Mutations in a minibinder against TsaE

The target is the tRNA threonylcarbamoyladenosine biosynthesis protein TsaE from Gammaproteobacteria.

Target sequence: MTQFVTLLEDEAATVALGKQMAGAMTPPLTVYLNGDLGAGKTTFSRGVIQHLGHQGAVKSPTYALVESYEIKGIDVFHFDLYRVADPEELEFMGIRDYFTPNSICLVEWPENGCGLIAEADLQIYISYKGEQRQISIEATTELGQKLVSKLK

Starting minibinder sequence: MKKVESREQAMERLDELLEDIDKNLKEGYKKFKEMVKDAKEKLKKALKEGDEEEIERNLRRLKYAGMEFFITVYLAYMDIKYFIEQVKAL

A model of the two together, with the target as the first chain:
């Protein structure tokens, strides 16, 4: 089981790490983003999505639940499950249809989708360290291990 | 998700709620139109060329567009439902 831990000095560092990881990402892939409000989950996701080829803003889909990006024939789905009160609502909404062989899924607040979303390949934890952030990236599958091994 | 503990708070919350819903529905519908337009253009091209992989991909994108707009409307309903429950509890 492979883990990578580092300090992120500022927002730009968080974006840069997202871009670095995106360079090795191929579908299917499921990434869980754990951290308090404002810790940098969306900032990291922006780095990933923009590096994959999206031109434009990336905002947390807190009020939309999911934001879809089609990039070079690959589906990138950015979820924010913060507002999900009853996980059975996700089943009714068809959330399982987003986890396909052609998708990269970035999931904020994954605990609210437990049992209904795909298992993670990467568990990412972002926490405050004063004005900086600490990020921990834990691989939970062989695909995740390959990605983490490239961060060194 | 603010608590409503008085009728004065309820009036303020109602204004905020309706503004948020209007904004979210407008943004959601704009996104839906963009996704459908893009999927439609690509699907027509794929059908003309007989590109089966692109046909399937863009049919899925139409499905995603519909699902995501449905989610937008459902969340607006849930916000209204929660507000109603809070006012009734006063």
């Amino acid at each position: 089981m492979t883990q990578f831990v580092t300090l992120l000095e500022d927002e730009a560092a968080t974006v840069a790490l997202g871009k670095q990881m995106a360079g090795a990402m191929t579908p299917p892939l499921t990434v869980y983003l754990n951290g308090d409000l404002g810790a940098g989950k969306t900032t990291f996701s922006r780095g990933v999505i923009q590096h994959l080829g999206h031109q434009g803003a990336v905002k947390s889909p807190t009020y939309a639940l999911v934001e879809s990006y089609e990039i070079k024939g690959i589906d990138v789905f950015h979820f924010d499950l913060y507002r999900v009160a009853d996980p059975e609502e996700l089943e009714f909404m068809g959330i399982r249809d987003y986890f396909t062989p052609n998708s990269i899924c970035l999931v904020e607040w994954p605990e609210n989708g437990c049992g209904l979303i795909a298992e993670a390949d990467l568990q990412i934890y972002i926490s405050y360290k004063g004005e900086q952030r600490q990020i921990s990236i834990e691989a939970t599958t062989e695909l995740g291990q390959k990605l983490v091994s490239k961060l060194k | 998700m603010k608590k409503v503990e008085s009728r004065e708070q309820a009036m303020e919350r109602l204004d905020e709620l309706l503004e948020d819903i209007d904004k979210n529905l407008k943004e959601g519908y704009k996104k839906f139109k963009e996704m459908v337009k893009d999927a439609k253009e690509k699907l027509k091209k794929a059908l003309k060329e007989g590109d089966e992989e692109e046909i399937e991909r863009n049919l899925r994108r139409l499905k995603y567009a519909g699902m995501e707009f449905f989610i937008t409307v459902y969340l607006a309903y849930m916000d209204i439902k929660y507000f109603i429950e809070q006012v009734k509890a006063l």

All structures and binding outcomes here are computed predictions, and none has been measured by experiment.

1. Binder glutamate 68 is changed to asparagine, and predicted binding is much stronger. The glutamate lies against target Val66 and hydrogen bonds to target Ser68. The asparagine gives up the Val66 contact, keeps the bond to Ser68 and adds one to target Tyr98, against which binder Ile71 now also packs. Binder Arg57 gains a salt bridge to target Glu70, while binder Lys63 loses one to target Asp97. A short, neutral amide probably suits this site because it makes hydrogen bonds without bringing a charge into the interface. This mutant becomes the parent.

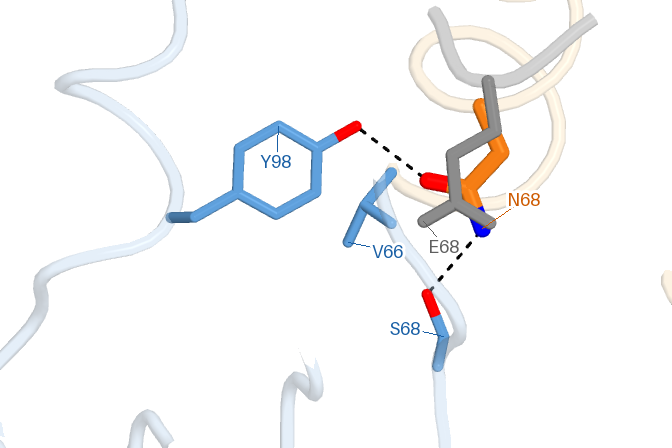
Binder glutamate 68 to asparagine, with the old side chain in gray, the new one in orange, and target Val66, Ser68 and Tyr98 in blue. Only one of the repeated predictions is pictured each time, with dashes for its possible hydrogen bonds; a bond that most other predictions lack is treated as absent in the text.

2. Mutating arginine 61 to glutamine together with tyrosine 64 to aspartate is predicted to destabilize the complex severely. In the parent, binder Arg61 forms a salt bridge with target Glu70, and binder Tyr64 rests against target Phe77 and Tyr98. The mutant cannot be placed reliably on the target, so its contacts are unknown. A small carboxylate is plausibly a poor substitute for a ring among aromatic neighbors, but this pair alone cannot show which mutation is responsible. Neither is kept.

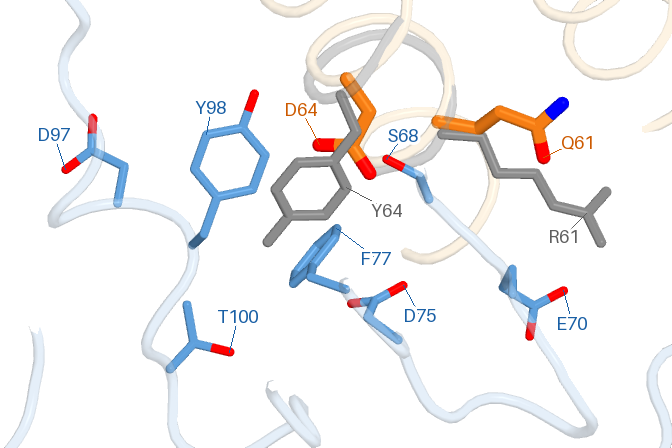
Binder tyrosine 64 to aspartate and arginine 61 to glutamine, overlaid on the parent's pose beside target Ser68, Glu70, Asp75, Phe77 and Tyr98.

3. With phenylalanine 70 changed to leucine, predicted affinity is lower. Binder Phe70 packs against target Met93, whereas the leucine makes no consistent contact. Both side chains are hydrophobic, so the likely difference is the reach and broad face of the ring. The parent keeps Phe70.

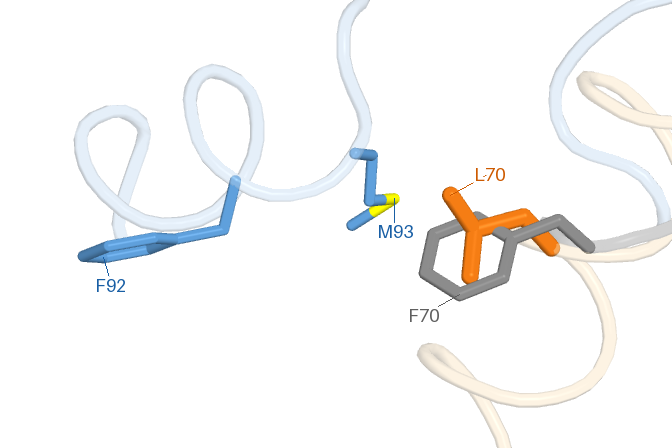
Binder phenylalanine 70 to leucine, with target Phe92 and Met93.

4. Arginine 60 to tyrosine leaves predicted binding about the same. Binder Arg60 forms a salt bridge with target Asp75 and a hydrogen bond to the backbone of target Gly73, and the tyrosine finds no lasting partner. Contacts also shift around target Glu70: binder Lys42 replaces Arg57 as its salt bridge partner, binder Arg61 packs against it, and binder Asp38 brings a like charge close. These polar contacts appear to be exchangeable at little net cost. The mutation is not carried forward.

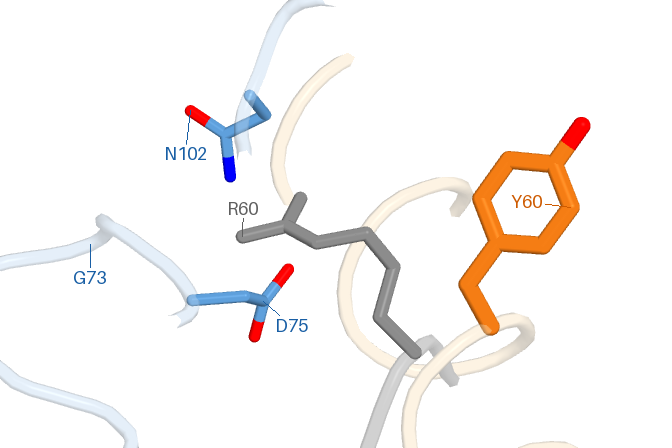
Binder arginine 60 to tyrosine, with target Gly73, Asp75 and Asn102.

5. Changing methionine 78 to histidine makes no clear difference to predicted affinity. Either side chain packs against target Glu89, and the histidine also hydrogen bonds to it. The new bond may only repay the cost of taking polar groups out of water. The parent is unchanged.

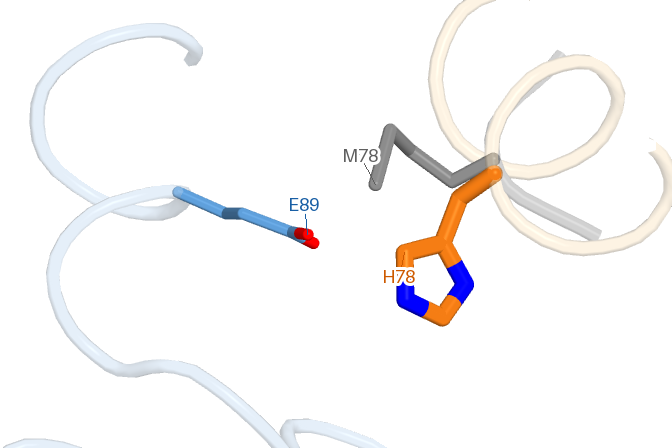
Binder methionine 78 to histidine, with target Glu89.

6. The mutant with asparagine 68 changed to proline comes out far behind in the prediction. It has no dependable bound structure, but proline cannot reproduce the asparagine's side-chain hydrogen bonds to target Ser68 and Tyr98. It also lacks a backbone amide hydrogen and may distort the binder's second helix, which carries most of the interface. Asn68 stays.

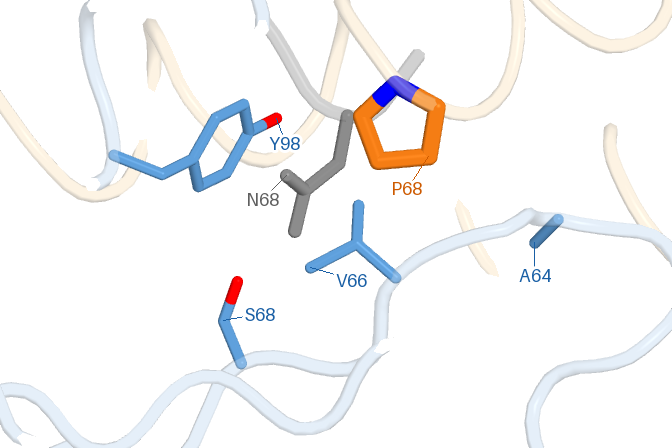
Binder asparagine 68 to proline, with target Ala64, Val66, Ser68 and Tyr98.

7. Methionine 1 to tyrosine is combined with methionine 67 to phenylalanine, and the mutant is predicted to bind much more weakly. In the loop at the binder's amino terminus, Met1 only grazes target Arg83, while Tyr1 packs against target Ala85. On the second helix, Phe67 meets target Asp97 and Tyr98, as Met67 does. These contacts do not explain the loss, and neither mutation can be singled out. Both are dropped.

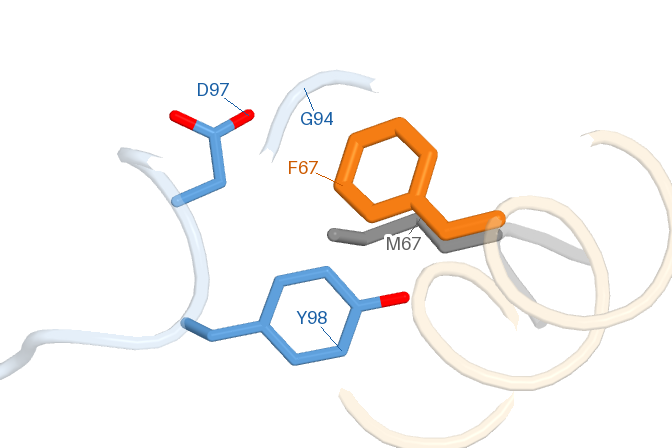
Binder methionine 67 to phenylalanine, with target Gly94, Asp97 and Tyr98.

8. Tyrosine 64 to histidine, paired with tyrosine 82 to glutamate, gives a much lower predicted affinity. The histidine still lies against target Phe77 and Tyr98, and binder position 82 has no persistent contact before or after. Nearby, however, binder Asn68 loses its hydrogen bond to target Ser68, binder Met67 leaves target Asp97, and binder Ile71 leaves target Tyr98. New salt bridges from binder Lys42 and Lys63 apparently do not compensate. The smaller, more polar ring may seat the helix less well, although the new glutamate could also contribute. The parent is retained.

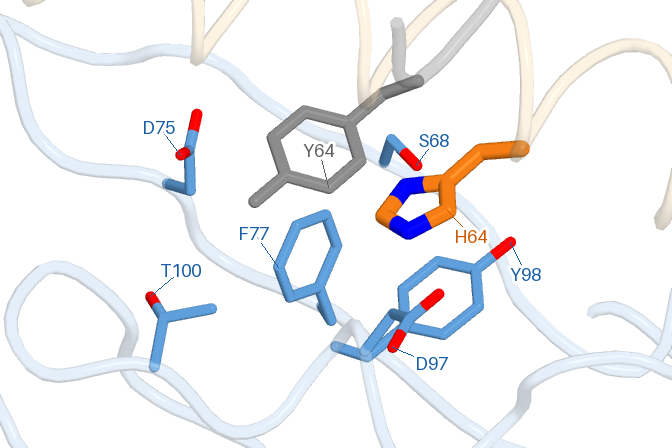
Binder tyrosine 64 to histidine, among target residues including Ser68, Phe77, Asp97 and Tyr98.

9. Mutating phenylalanine 70 to aspartate is predicted to destabilize the complex. Where the ring packs against target Met93, the aspartate hardly reaches it. As with leucine, the side chain seems too short, and its charge is poorly matched to a nonpolar neighbor. Phe70 remains in the parent.

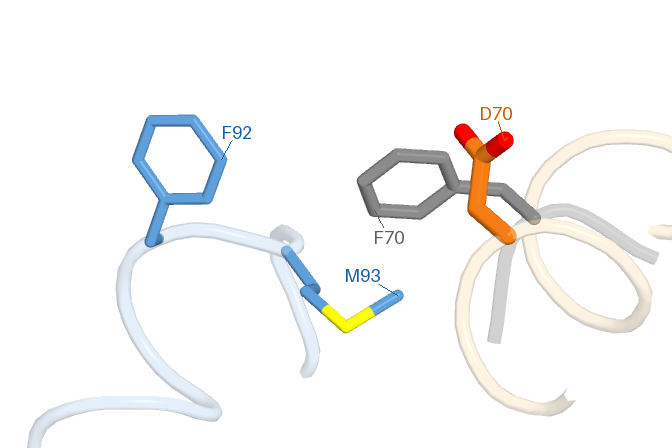
Binder phenylalanine 70 to aspartate, with target Phe92 and Met93.

10. With aspartate 79 changed to glutamine, the mutant comes out roughly level with the parent in the prediction. The salt bridge from binder Asp79 to target Arg83 gives way to a glancing contact. Meanwhile, binder Tyr64 gains a hydrogen bond to the backbone of target Asp97, and binder Met78 reaches target Met93. Either the salt bridge is worth little or these gains offset it. The parent keeps Asp79.

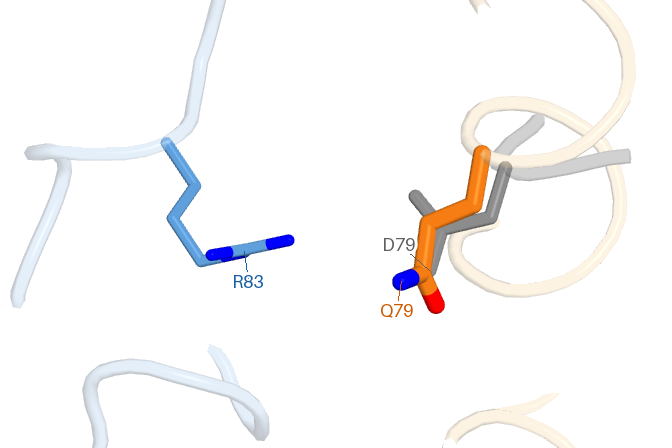
Binder aspartate 79 to glutamine, with target Arg83.

11. When tyrosine 64 to glutamine accompanies phenylalanine 70 to leucine, predicted binding is far weaker. The parent's Tyr64 packs against target Phe77 and Tyr98, and its Phe70 against target Met93, but the mutant settles into no trustworthy binding arrangement. Leucine alone causes a smaller loss in mutant 3, which suggests that removing the ring at position 64 adds a penalty of its own. Neither mutation is kept.

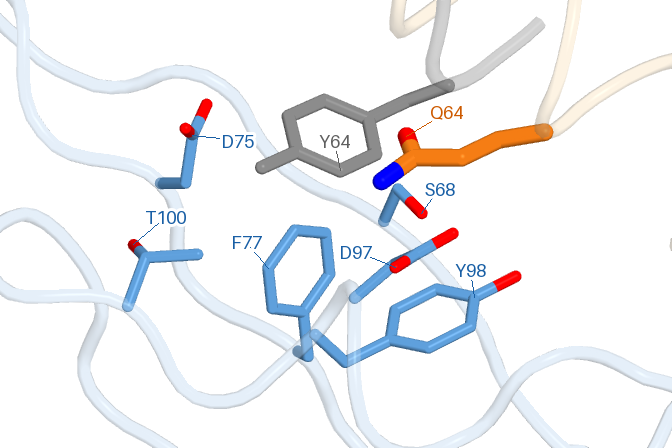
Binder tyrosine 64 to glutamine, among target residues including Asp75, Phe77 and Tyr98.

12. Methionine 1 to glutamine and phenylalanine 70 to proline together put the mutant far behind in the prediction. Binder Met1's faint contact with target Arg83 disappears, as does the packing of binder Phe70 and Leu75 against target Met93, although binder Tyr74 gains a hydrogen bond to target Glu89. A proline that removes a ring and strains the helix is a plausible cause, but its effect is not separated from that of Gln1. The parent stands.

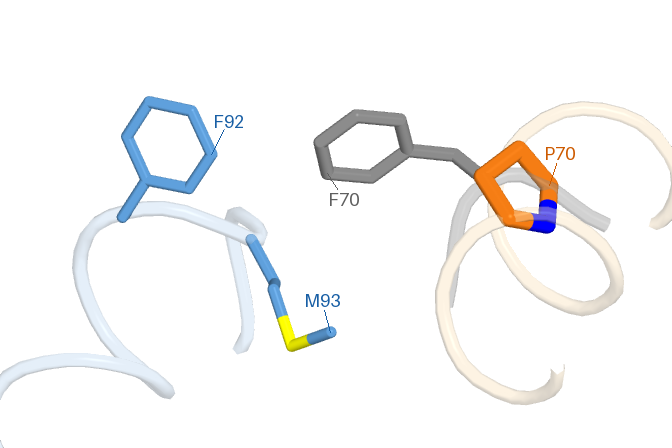
Binder phenylalanine 70 to proline, with target Phe92 and Met93.

13. Asparagine 68 to tyrosine is predicted to destabilize the complex greatly. The asparagine hydrogen bonds to target Ser68 and Tyr98, while the mutant's placement is too uncertain to assign contacts. Tyrosine can form hydrogen bonds too, but it is probably too bulky for a site where the compact amide also outranks glutamate and proline. Asn68 is retained.

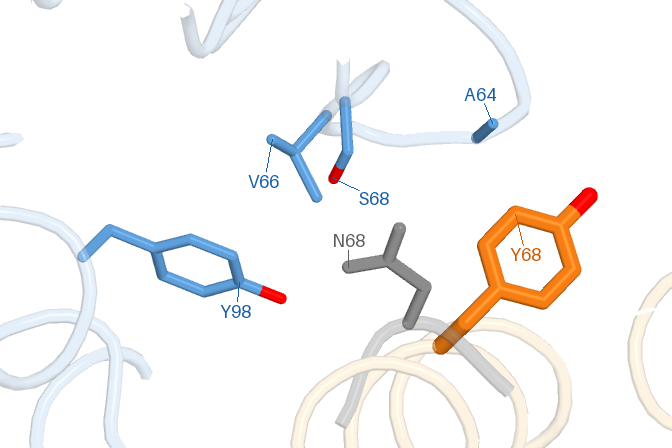
Binder asparagine 68 to tyrosine, with target Ala64, Val66, Ser68 and Tyr98.

14. Phenylalanine 70 to leucine is combined with tyrosine 74 to arginine, and predicted affinity is essentially unchanged. The leucine only brushes target Met93. The arginine preserves the tyrosine's packing against target Phe92 and Met93 and adds a salt bridge to target Glu89, which binder Lys81 now pairs with as well. Since leucine alone weakens predicted binding, Arg74 appears to make up the difference, perhaps by laying its aliphatic stem on the nonpolar surface while its charged tip meets the carboxylate. The pair is not carried forward.

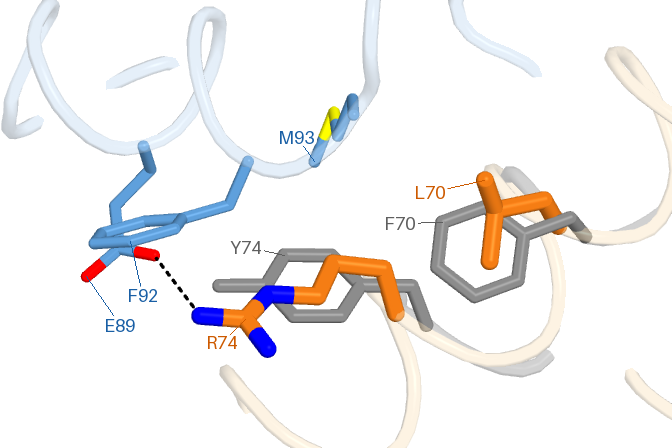
Binder tyrosine 74 to arginine and phenylalanine 70 to leucine, with target Glu89, Phe92 and Met93.

15. With tyrosine 64 changed to lysine, the binder is predicted to bind far more weakly. The ring that rests against target Phe77 and Tyr98 is gone, and no reliable complex emerges. This single mutation isolates the importance of position 64. Together with the mutants containing aspartate, histidine or glutamine there, it suggests that this patch favors a large aromatic side chain. The parent keeps Tyr64.

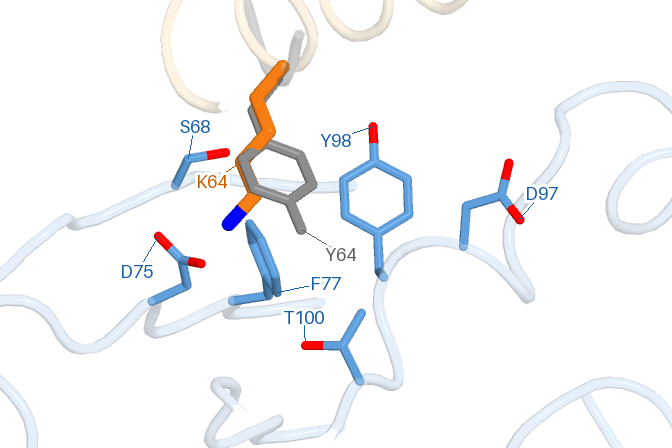
Binder tyrosine 64 to lysine, overlaid on the parent's pose beside target Asp75, Phe77, Asp97 and Tyr98.

16. Arginine 57 to asparagine, together with methionine 78 to leucine, is predicted to stabilize the complex. Binder Arg57 packs against target Glu70 and forms a salt bridge with it, whereas Asn57 only skims target Glu70 and Gly73. Binder Arg61 now packs against Glu70, and binder Leu78 meets target Glu89 as the methionine does. The contacts offer no clear reason for the gain. Less flexible side chains may be cheaper to fix in place, but neither mutation can take the credit alone. This mutant becomes the parent.

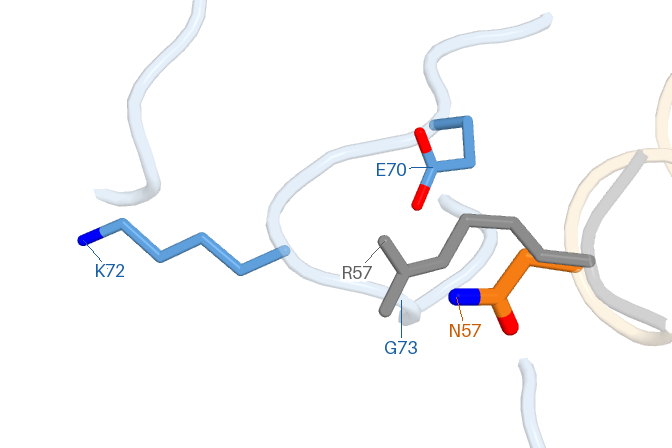
Binder arginine 57 to asparagine, with target Glu70, Lys72 and Gly73.

17. Arginine 61 to glutamine is paired with leucine 75 to methionine, and the mutant is predicted to bind more tightly. Binder Gln61 keeps the arginine's packing against target Glu70 and adds a hydrogen bond to target Asp75. Binder Met75 keeps the leucine's contacts with target Leu65 and Met93, and trades target Ala64 for Arg83. In addition, binder Asn57 now packs against and hydrogen bonds to target Glu70, and binder Asn68 gains a backbone hydrogen bond with target Tyr98. The gain could come from the amide network, the longer reach of methionine, or both. Gln61 is evidently tolerated here, which points toward binder Asp64 as the main liability in mutant 2. Both mutations are kept.

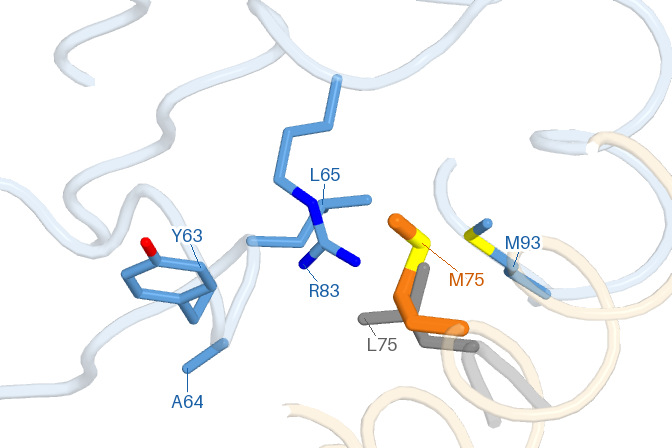
Binder leucine 75 to methionine, with target Tyr63, Ala64, Leu65, Arg83 and Met93.

Mutant 17 is the best design of the series and comes out far ahead of the starting binder in the prediction. It carries arginine 57 to asparagine, arginine 61 to glutamine, glutamate 68 to asparagine, leucine 75 to methionine and methionine 78 to leucine.

Final sequence: MKKVESREQAMERLDELLEDIDKNLKEGYKKFKEMVKDAKEKLKKALKEGDEEEIENNLRQLKYAGMNFFITVYMAYLDIKYFIEQVKAL

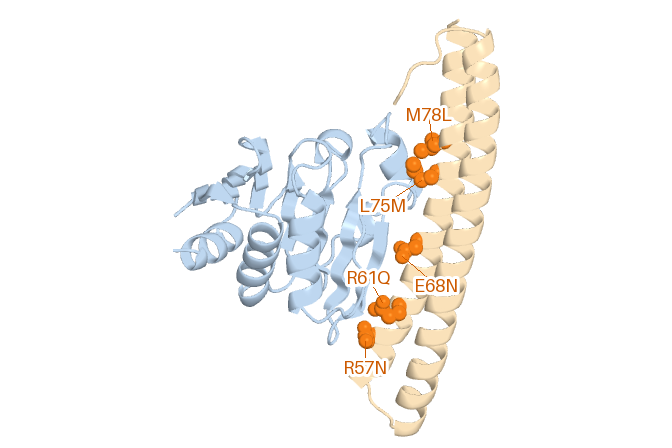
The whole final complex, with the target in pale blue, the binder in pale orange and the side chains that differ from the start as orange spheres.

Against TsaE, the predictions favor a helix that presents large nonpolar side chains around a small polar one. The clearest preferences on the binder are tyrosine at 64, against target Phe77 and Tyr98; asparagine at 68, hydrogen bonded to target Ser68 and Tyr98; and phenylalanine at 70, reaching target Met93. Binder Met67, Ile71, Tyr74 and Met75 complete the modelled packing over target Leu65, Phe92, Met93 and Tyr98. Position 74 also accepts an arginine that pairs with target Glu89, at least alongside binder Leu70.

Toward the ends of this surface, the predictions favor neutral amides at binder positions 57 and 61, near target Glu70 and Asp75, with methionine at 75 and leucine at 78, although these preferences rest on paired mutations. An individual salt bridge seems to matter less, since that of binder Arg60 or Asp79 can be lost with little predicted effect. The changes to avoid, by the same predictions, are a smaller or charged side chain at 64 or 70, a bulky or acidic one at 68, and proline within the binding helix.